# A helical minibinder against relaxosome protein TraM

The binder covered a mostly helical surface of the relaxosome protein TraM from Arsenophonus, where aromatic and methionine side chains lie among charged residues, beside a connecting loop.

Target sequence: MKEQNIHRMTLTIPFTILHLIDEIINEKLKDGENKSTANRTAIALDMLKIGARVLKKKREEGGNQDVSLDEKLALIADSVLKTELRVDSMFEFANTKPQDIDQRMMNQYGYDVVKKKFSEVDYKVNYFFRQK

The starting design was a 65-residue minibinder that met this surface mainly with its second and third helices.

Starting sequence: SAEVERIMSIIRSLADQAKATDDPDKKHALFFQIPNQILNAADEASPDEDEAVNAEVQRILKEIV

Co-folded model of the target and the binder:
Amino acid sequence: MKEQNIHRMTLTIPFTILHLIDEIINEKLKDGENKSTANRTAIALDMLKIGARVLKKKREEGGNQDVSLDEKLALIADSVLKTELRVDSMFEFANTKPQDIDQRMMNQYGYDVVKKKFSEVDYKVNYFFRQK
Amino acid sequence: SAEVERIMSIIRSLADQAKATDDPDKKHALFFQIPNQILNAADEASPDEDEAVNAEVQRILKEIV
């Protein structure tokens, strides 16, 4: 198959995507680009090129079964939010006199309380990073 | 798991040291470390271990305060 041929195709573009294309055109024109580079055809082609790179990368990762970028970010976010809980406990204890540390304060860091807080972190991370 | 057992051993050791000392500053430092180790146990333990770890932590906390 010769790669010198250019295929033409007709796409039905949803309004939300077309609106985004037009917004990008307007931003580029305001930044000094001219209509030869800031037009619907040029922006749509850029979106197709970006999408092709993304889809190609996803196919390669699916074959390799590696941890995705979103999953890596989710693991980092999970760790950061749990570290915040650790720092909060350190500040509370550092600001409490030894004689004021009692059963109620220690029970705030009981295993069941902490595990519930960690479950809430996991829910937030899953909601933000792992939906679908 | 072996790691959860290690963490629980550390919590027990911290609690025993806290009961053995009358120095309020040393006692405070030991109380400071116990919540951090409970957080480590919560991070490491599988759901299968939750009931046993919770029971042991509850017992330890009742003893030291």

All structures and outcomes described here were predicted computationally, and none was tested by experiment. Each mutant was made from, and compared with, the best design so far, called the template. Mutations always refer to the binder.

## Helix 2 and the patch around target Y111

The first mutant, F32D/L39F, changed two residues of helix 2. F32 had rested against target M90 and F93, and L39 against target R86, V114 and F118. The pair gave a predicted gain in affinity and became the template. D32 kept only the contact with F93, while F39 held the leucine's partners and added target L85 and Y109. The larger ring probably filled this largely hydrophobic site better, although neither mutation was tested alone.

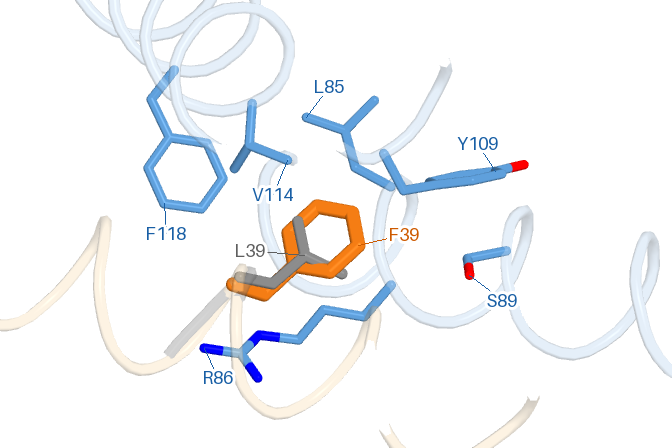
L39F among target L85, R86, Y109, V114 and F118, with the old side chain in gray, the new one in orange and target residues in blue. The close-ups each come from a single predicted structure, whose polar contacts are dashed; the text follows the consensus of the predictions, so the two can differ.

V57L lengthened a helix 3 side chain that touched target Y111. The calculation disfavored it. L57 still reached Y111, but binder N54 lost its contact with target D112, including a hydrogen bond, and the backbone of binder L61 lost its bond to target Q103. The extra length may have nudged helix 3 out of position.

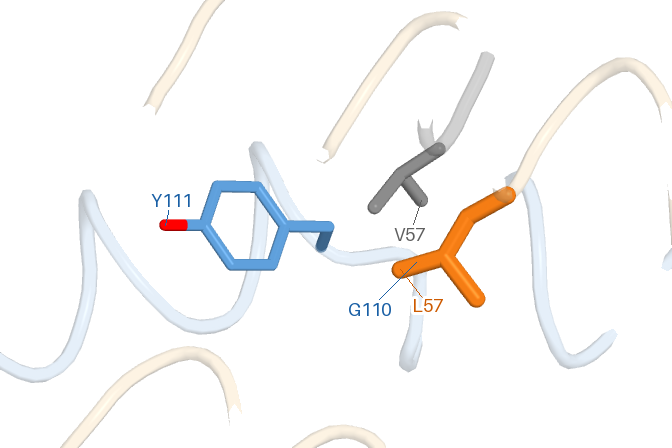
V57L beside target G110 and Y111.

A41I enlarged another neighbor of target Y111, this time in helix 2. Predicted affinity was essentially unchanged, and the template was kept. I41 retained the contact, while binder A45 gained one with Y111 and a backbone hydrogen bond to target K115. There seemed to be room for a branched side chain, but little reward for it.

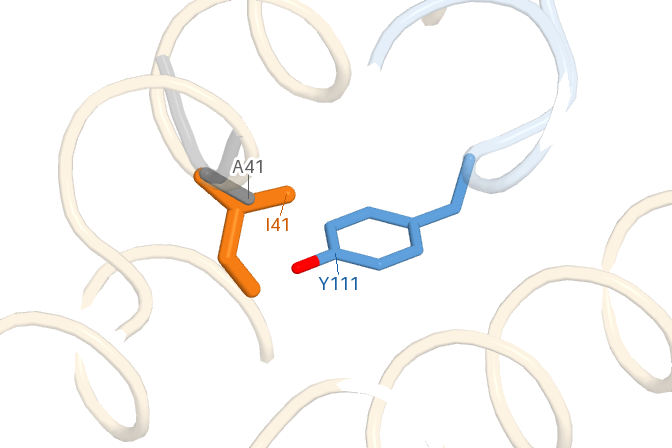
A41I next to target Y111.

In H28V/A42Y, both mutations fell in helix 2. H28 had hydrogen-bonded to the backbone of target F93 and T96 and lain against P98 and I101. A42 had nestled among target Y111, V114, K115 and F118, with its backbone bonded to K115. The result was a large predicted loss. No reliable binding arrangement emerged, so new contacts could not be assigned. Valine cannot make histidine's side-chain hydrogen bonds, and tyrosine may be too bulky for the alanine's niche; either or both could have been responsible.

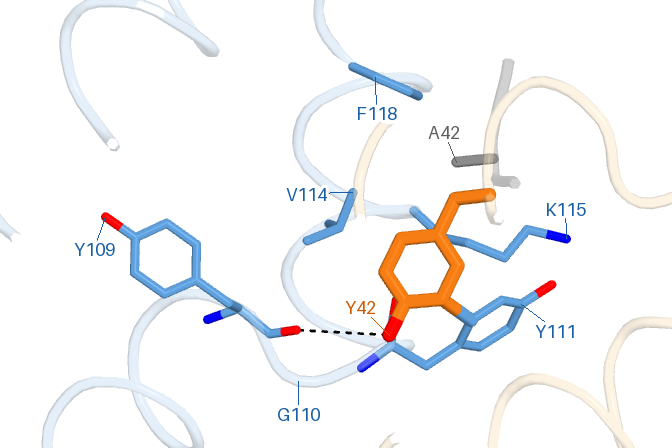
A42Y with target Y111, V114, K115 and F118.

## Around target F93 and the adjoining loop

F31K/Q58K introduced two lysines. F31 in helix 2 had contacted target I101 and M106, whereas Q58 in helix 3 only grazed target D112. This mutant was expected to reduce affinity. K31 touched target I101 and M105 and formed a salt bridge with D102, and K58 stayed peripheral. However, binder H28 lost its hydrogen bonds to the target backbone and its contact with P98. The new salt bridge may have been poor compensation for that disturbance.

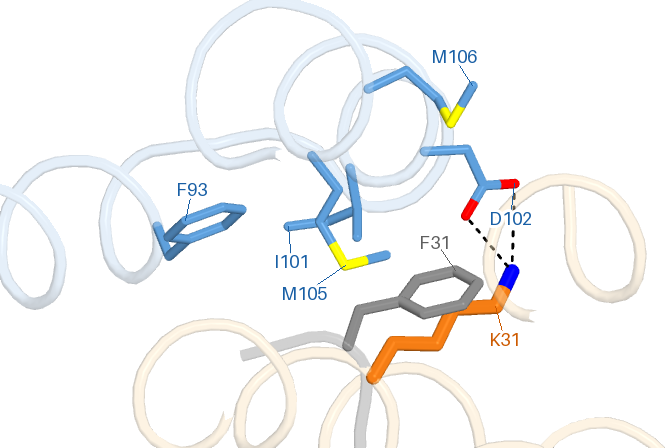
F31K near target F93, I101, D102, M105 and M106.

D32W placed a large aromatic residue where aspartate had touched target F93. The calculation showed no clear preference, so D32 stayed. W32 contacted both target M90 and F93, as the original phenylalanine had. That such different side chains fared alike suggested a tolerant position, where added hydrophobic surface counted for little.

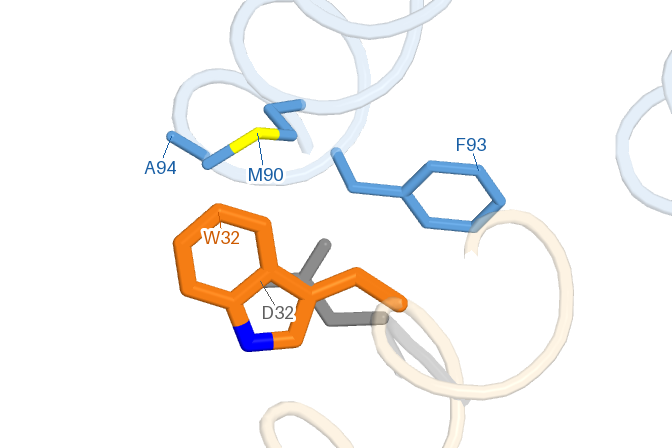
D32W alongside target M90, F93 and A94.

F31Q exchanged the ring lying against target I101 and M106 for a neutral amide. It was favored by the calculation and carried forward. Q31 contacted target F93 instead, and binder N36 gained a contact with target M90, though binder I34 and I38 lost theirs with target M106 and V114, respectively. These exchanges did not clearly explain the gain. Glutamine may have let helix 2 settle differently while sparing the H28 hydrogen bonds lost in the lysine mutant.

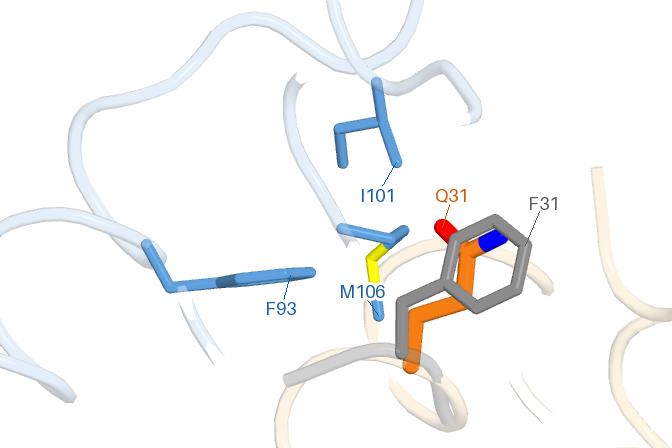
F31Q with target F93, I101 and M106.

P24W/I64Y put aromatic residues at the margins of the interface. P24, early in helix 2, had only brushed target P98, and I64 in helix 3 had touched target M106. Predicted affinity fell sharply. W24 reached target P98 and Q99 and Y64 kept M106, but binder Q31 and D32 parted from target F93, and N36 from target M90. Bulk at the edges may have disturbed more central packing, or removing proline may have altered the start of the helix.

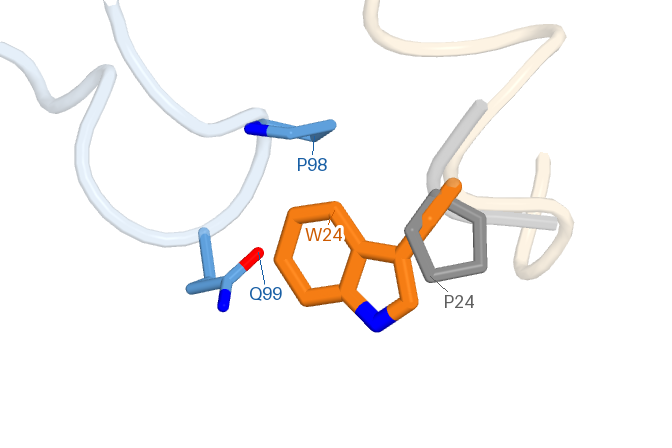
P24W beside target P98 and Q99.

## The middle of helix 2

F39Y added a hydroxyl to the ring that, in this template, lay among target L85, R86, S89, V114 and F118. The mutation was neutral in the calculation and was not retained. Y39 preserved those contacts and hydrogen-bonded to the backbone of L85. The bond perhaps only repaid the cost of removing water from the hydroxyl.

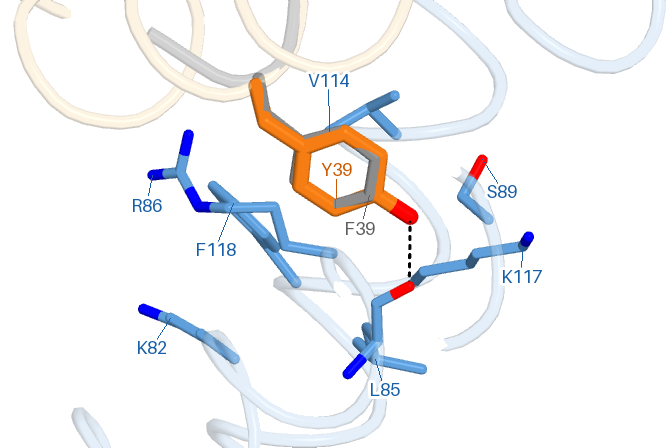
F39Y among target L85, R86, S89, V114 and F118.

F39I replaced the same ring, with the same partners, by a smaller branched side chain. A predicted loss followed. I39 kept most of the contacts but no longer reached target S89, and binder N36 lost its hydrogen bonds to target R86. Together with the tyrosine result, this suggested that an aromatic ring fitted the site better than a compact aliphatic group.

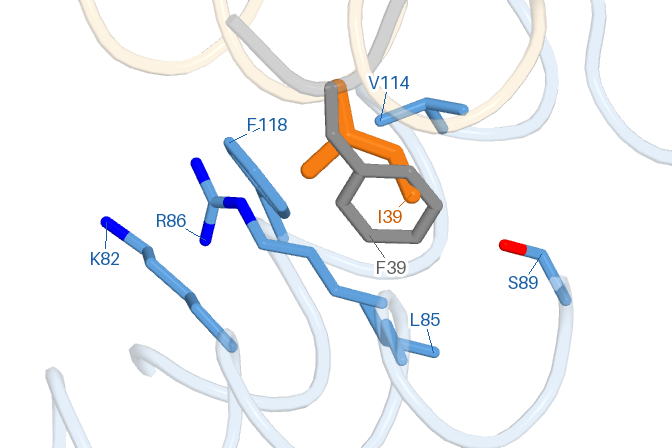
F39I with target L85, R86, S89, V114 and F118.

P35I replaced a proline within helix 2 that had touched target F93 and Y109. This mutation was expected to enhance affinity, and the mutant became the template. I35 kept both partners and added target M106, which binder Q31 now also reached. Isoleucine probably offered this hydrophobic patch more surface. It also supplied the backbone NH that proline lacks, which may have steadied the helix.

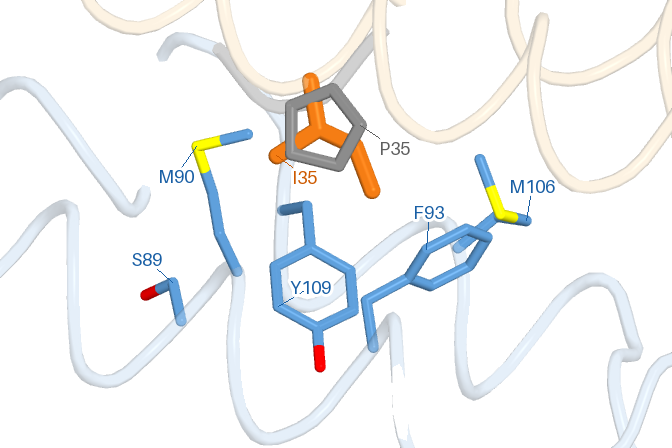
P35I near target M90, F93, M106 and Y109.

## Helix 3 against target Y111 and K115

V53E put a negative charge where valine had leaned on target Y111. The calculation strongly disfavored it. E53 still touched Y111, but the binder shifted on the target, and distant binder H28 lost its hydrogen bonds to target F93 and T96 and its contact with A94. A carboxylate is costly to shield from water, and accommodating one against the ring may have driven the shift.

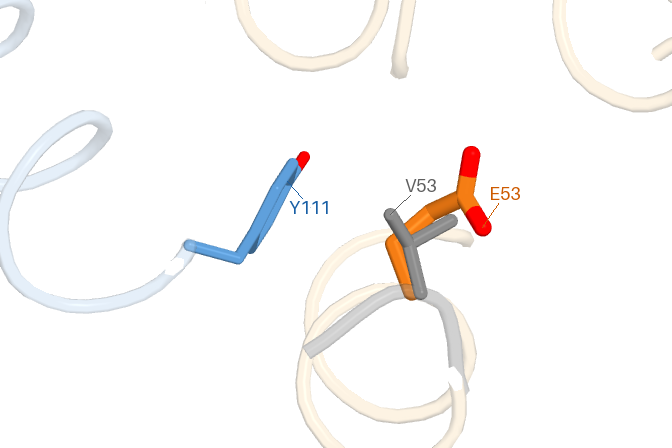
V53E beside target Y111, with the old binder superimposed on the new pose.

D50L/V57M changed two more neighbors of target Y111. D50 had contacted both Y111 and target K115, making a hydrogen bond to the first and a salt bridge to the second, while V57 touched the tyrosine. The pair was expected to reduce affinity greatly. L50 and M57 kept the same neighbors, but the polar bonds of D50 vanished and binder N54 left Y111. Losing those bonds was a plausible cause, though V57L had already suggested that a longer residue at 57 could also be costly.

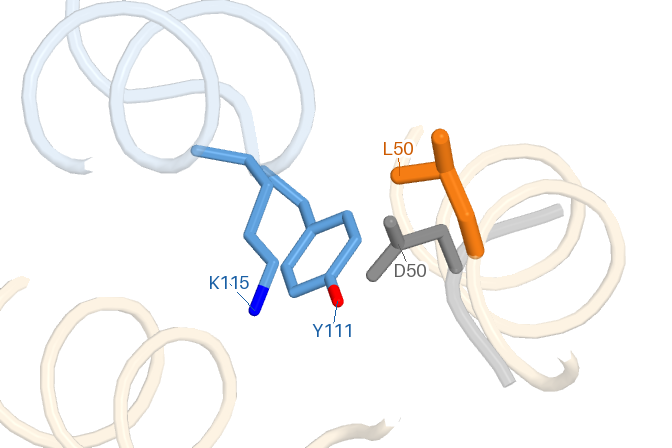
D50L with target Y111 and K115.

## Helix 2 from target R86 to Y111

N36I/F39Q reversed the polarity of two nearby positions. N36 had hydrogen-bonded to target R86 through both side chain and backbone and touched M90, and F39 had occupied the site between target L85 and F118. The predicted loss was large. I36 made no stable target contact. Q39 hydrogen-bonded to target S89 and kept R86, V114 and F118 but lost L85, and binder H28 again lost its bonds to the target backbone. Removing polar bonds and aromatic packing together probably loosened the seating of helix 2.

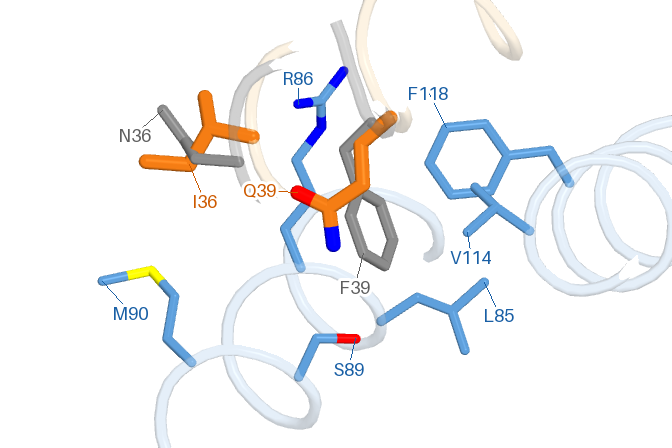
N36I/F39Q among target L85, R86, S89, M90, V114 and F118.

N36L changed only the asparagine that bonded to target R86 and touched M90. It was disfavored by the calculation. L36 maintained the M90 contact but made no hydrogen bonds to R86. This suggested that the position's value lay in its polar bonding, which a nonpolar side chain of similar size could not replace.

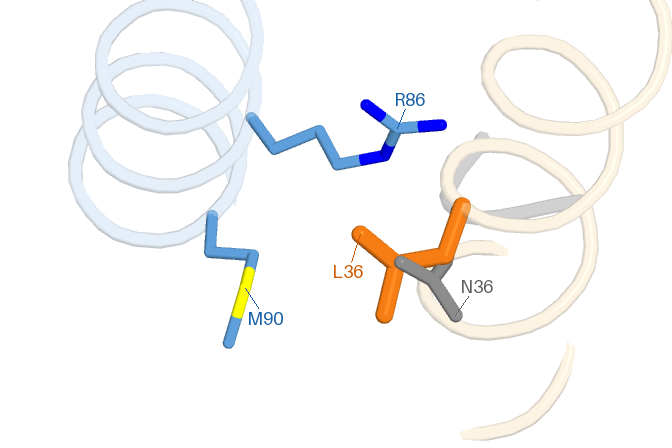
N36L beside target R86 and M90.

A41L put leucine in place of the alanine adjoining target Y111. Neither a gain nor a loss was predicted, and the template stood. L41 touched Y111, and binder A45 gained a contact with the same ring. As with isoleucine, the extra bulk appeared to be tolerated without being useful.

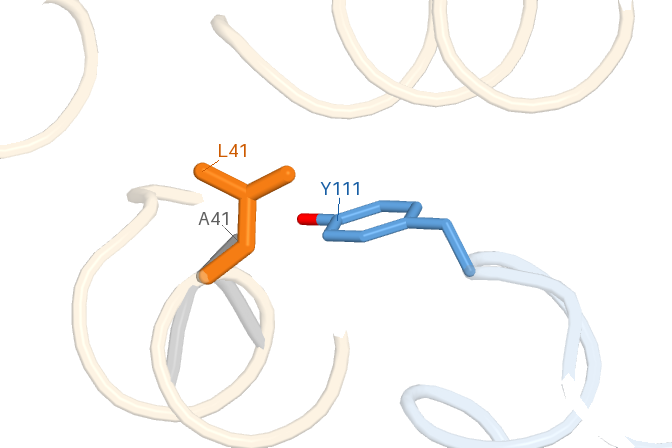
A41L next to target Y111.

## The interface as a whole

The best design overall carried F31Q/F32D/P35I/L39F. It showed a large predicted gain in affinity over the start, and its interface was modelled with confidence.

Final sequence: SAEVERIMSIIRSLADQAKATDDPDKKHALQDQIINQIFNAADEASPDEDEAVNAEVQRILKEIV

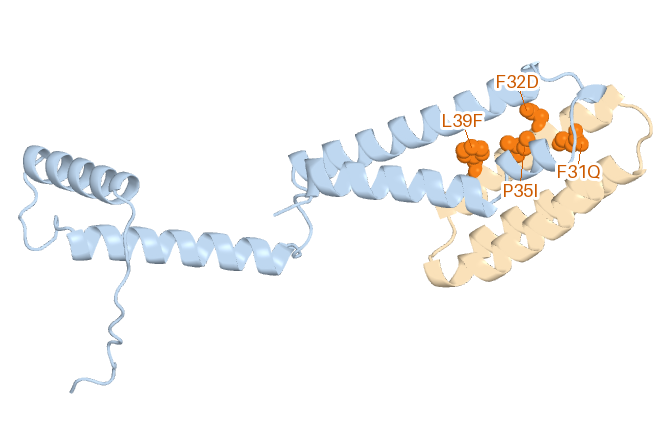
The final complex, with the target in pale blue, the binder in pale orange and the side chains that differ from the start as orange spheres.

The predictions favored a binder whose second helix combined fitted hydrophobic side chains with specific polar bonds. They preferred an aromatic ring at 39, phenylalanine or tyrosine, against target L85, V114 and F118, and isoleucine over proline at 35, against target F93, M106 and Y109. Asparagine at 36 bonded to target R86, and glutamine was preferred to phenylalanine at 31. Binder H28 was never mutated alone, but its hydrogen bonds to the target backbone disappeared in several disfavored mutants.

Around target Y111 and K115, the favored arrangement kept compact valines at binder positions 53 and 57. It also kept a small alanine at 42 and a salt-bridging aspartate at 50, although the evidence for both came from double mutants. Larger side chains at 32 and 41 made little predicted difference. The calculations argued against a negative charge at 53, longer residues at 57, nonpolar residues at 36, removing the ring at 39, and the paired additions of aromatics at 24 and 64 or lysines at 31 and 58.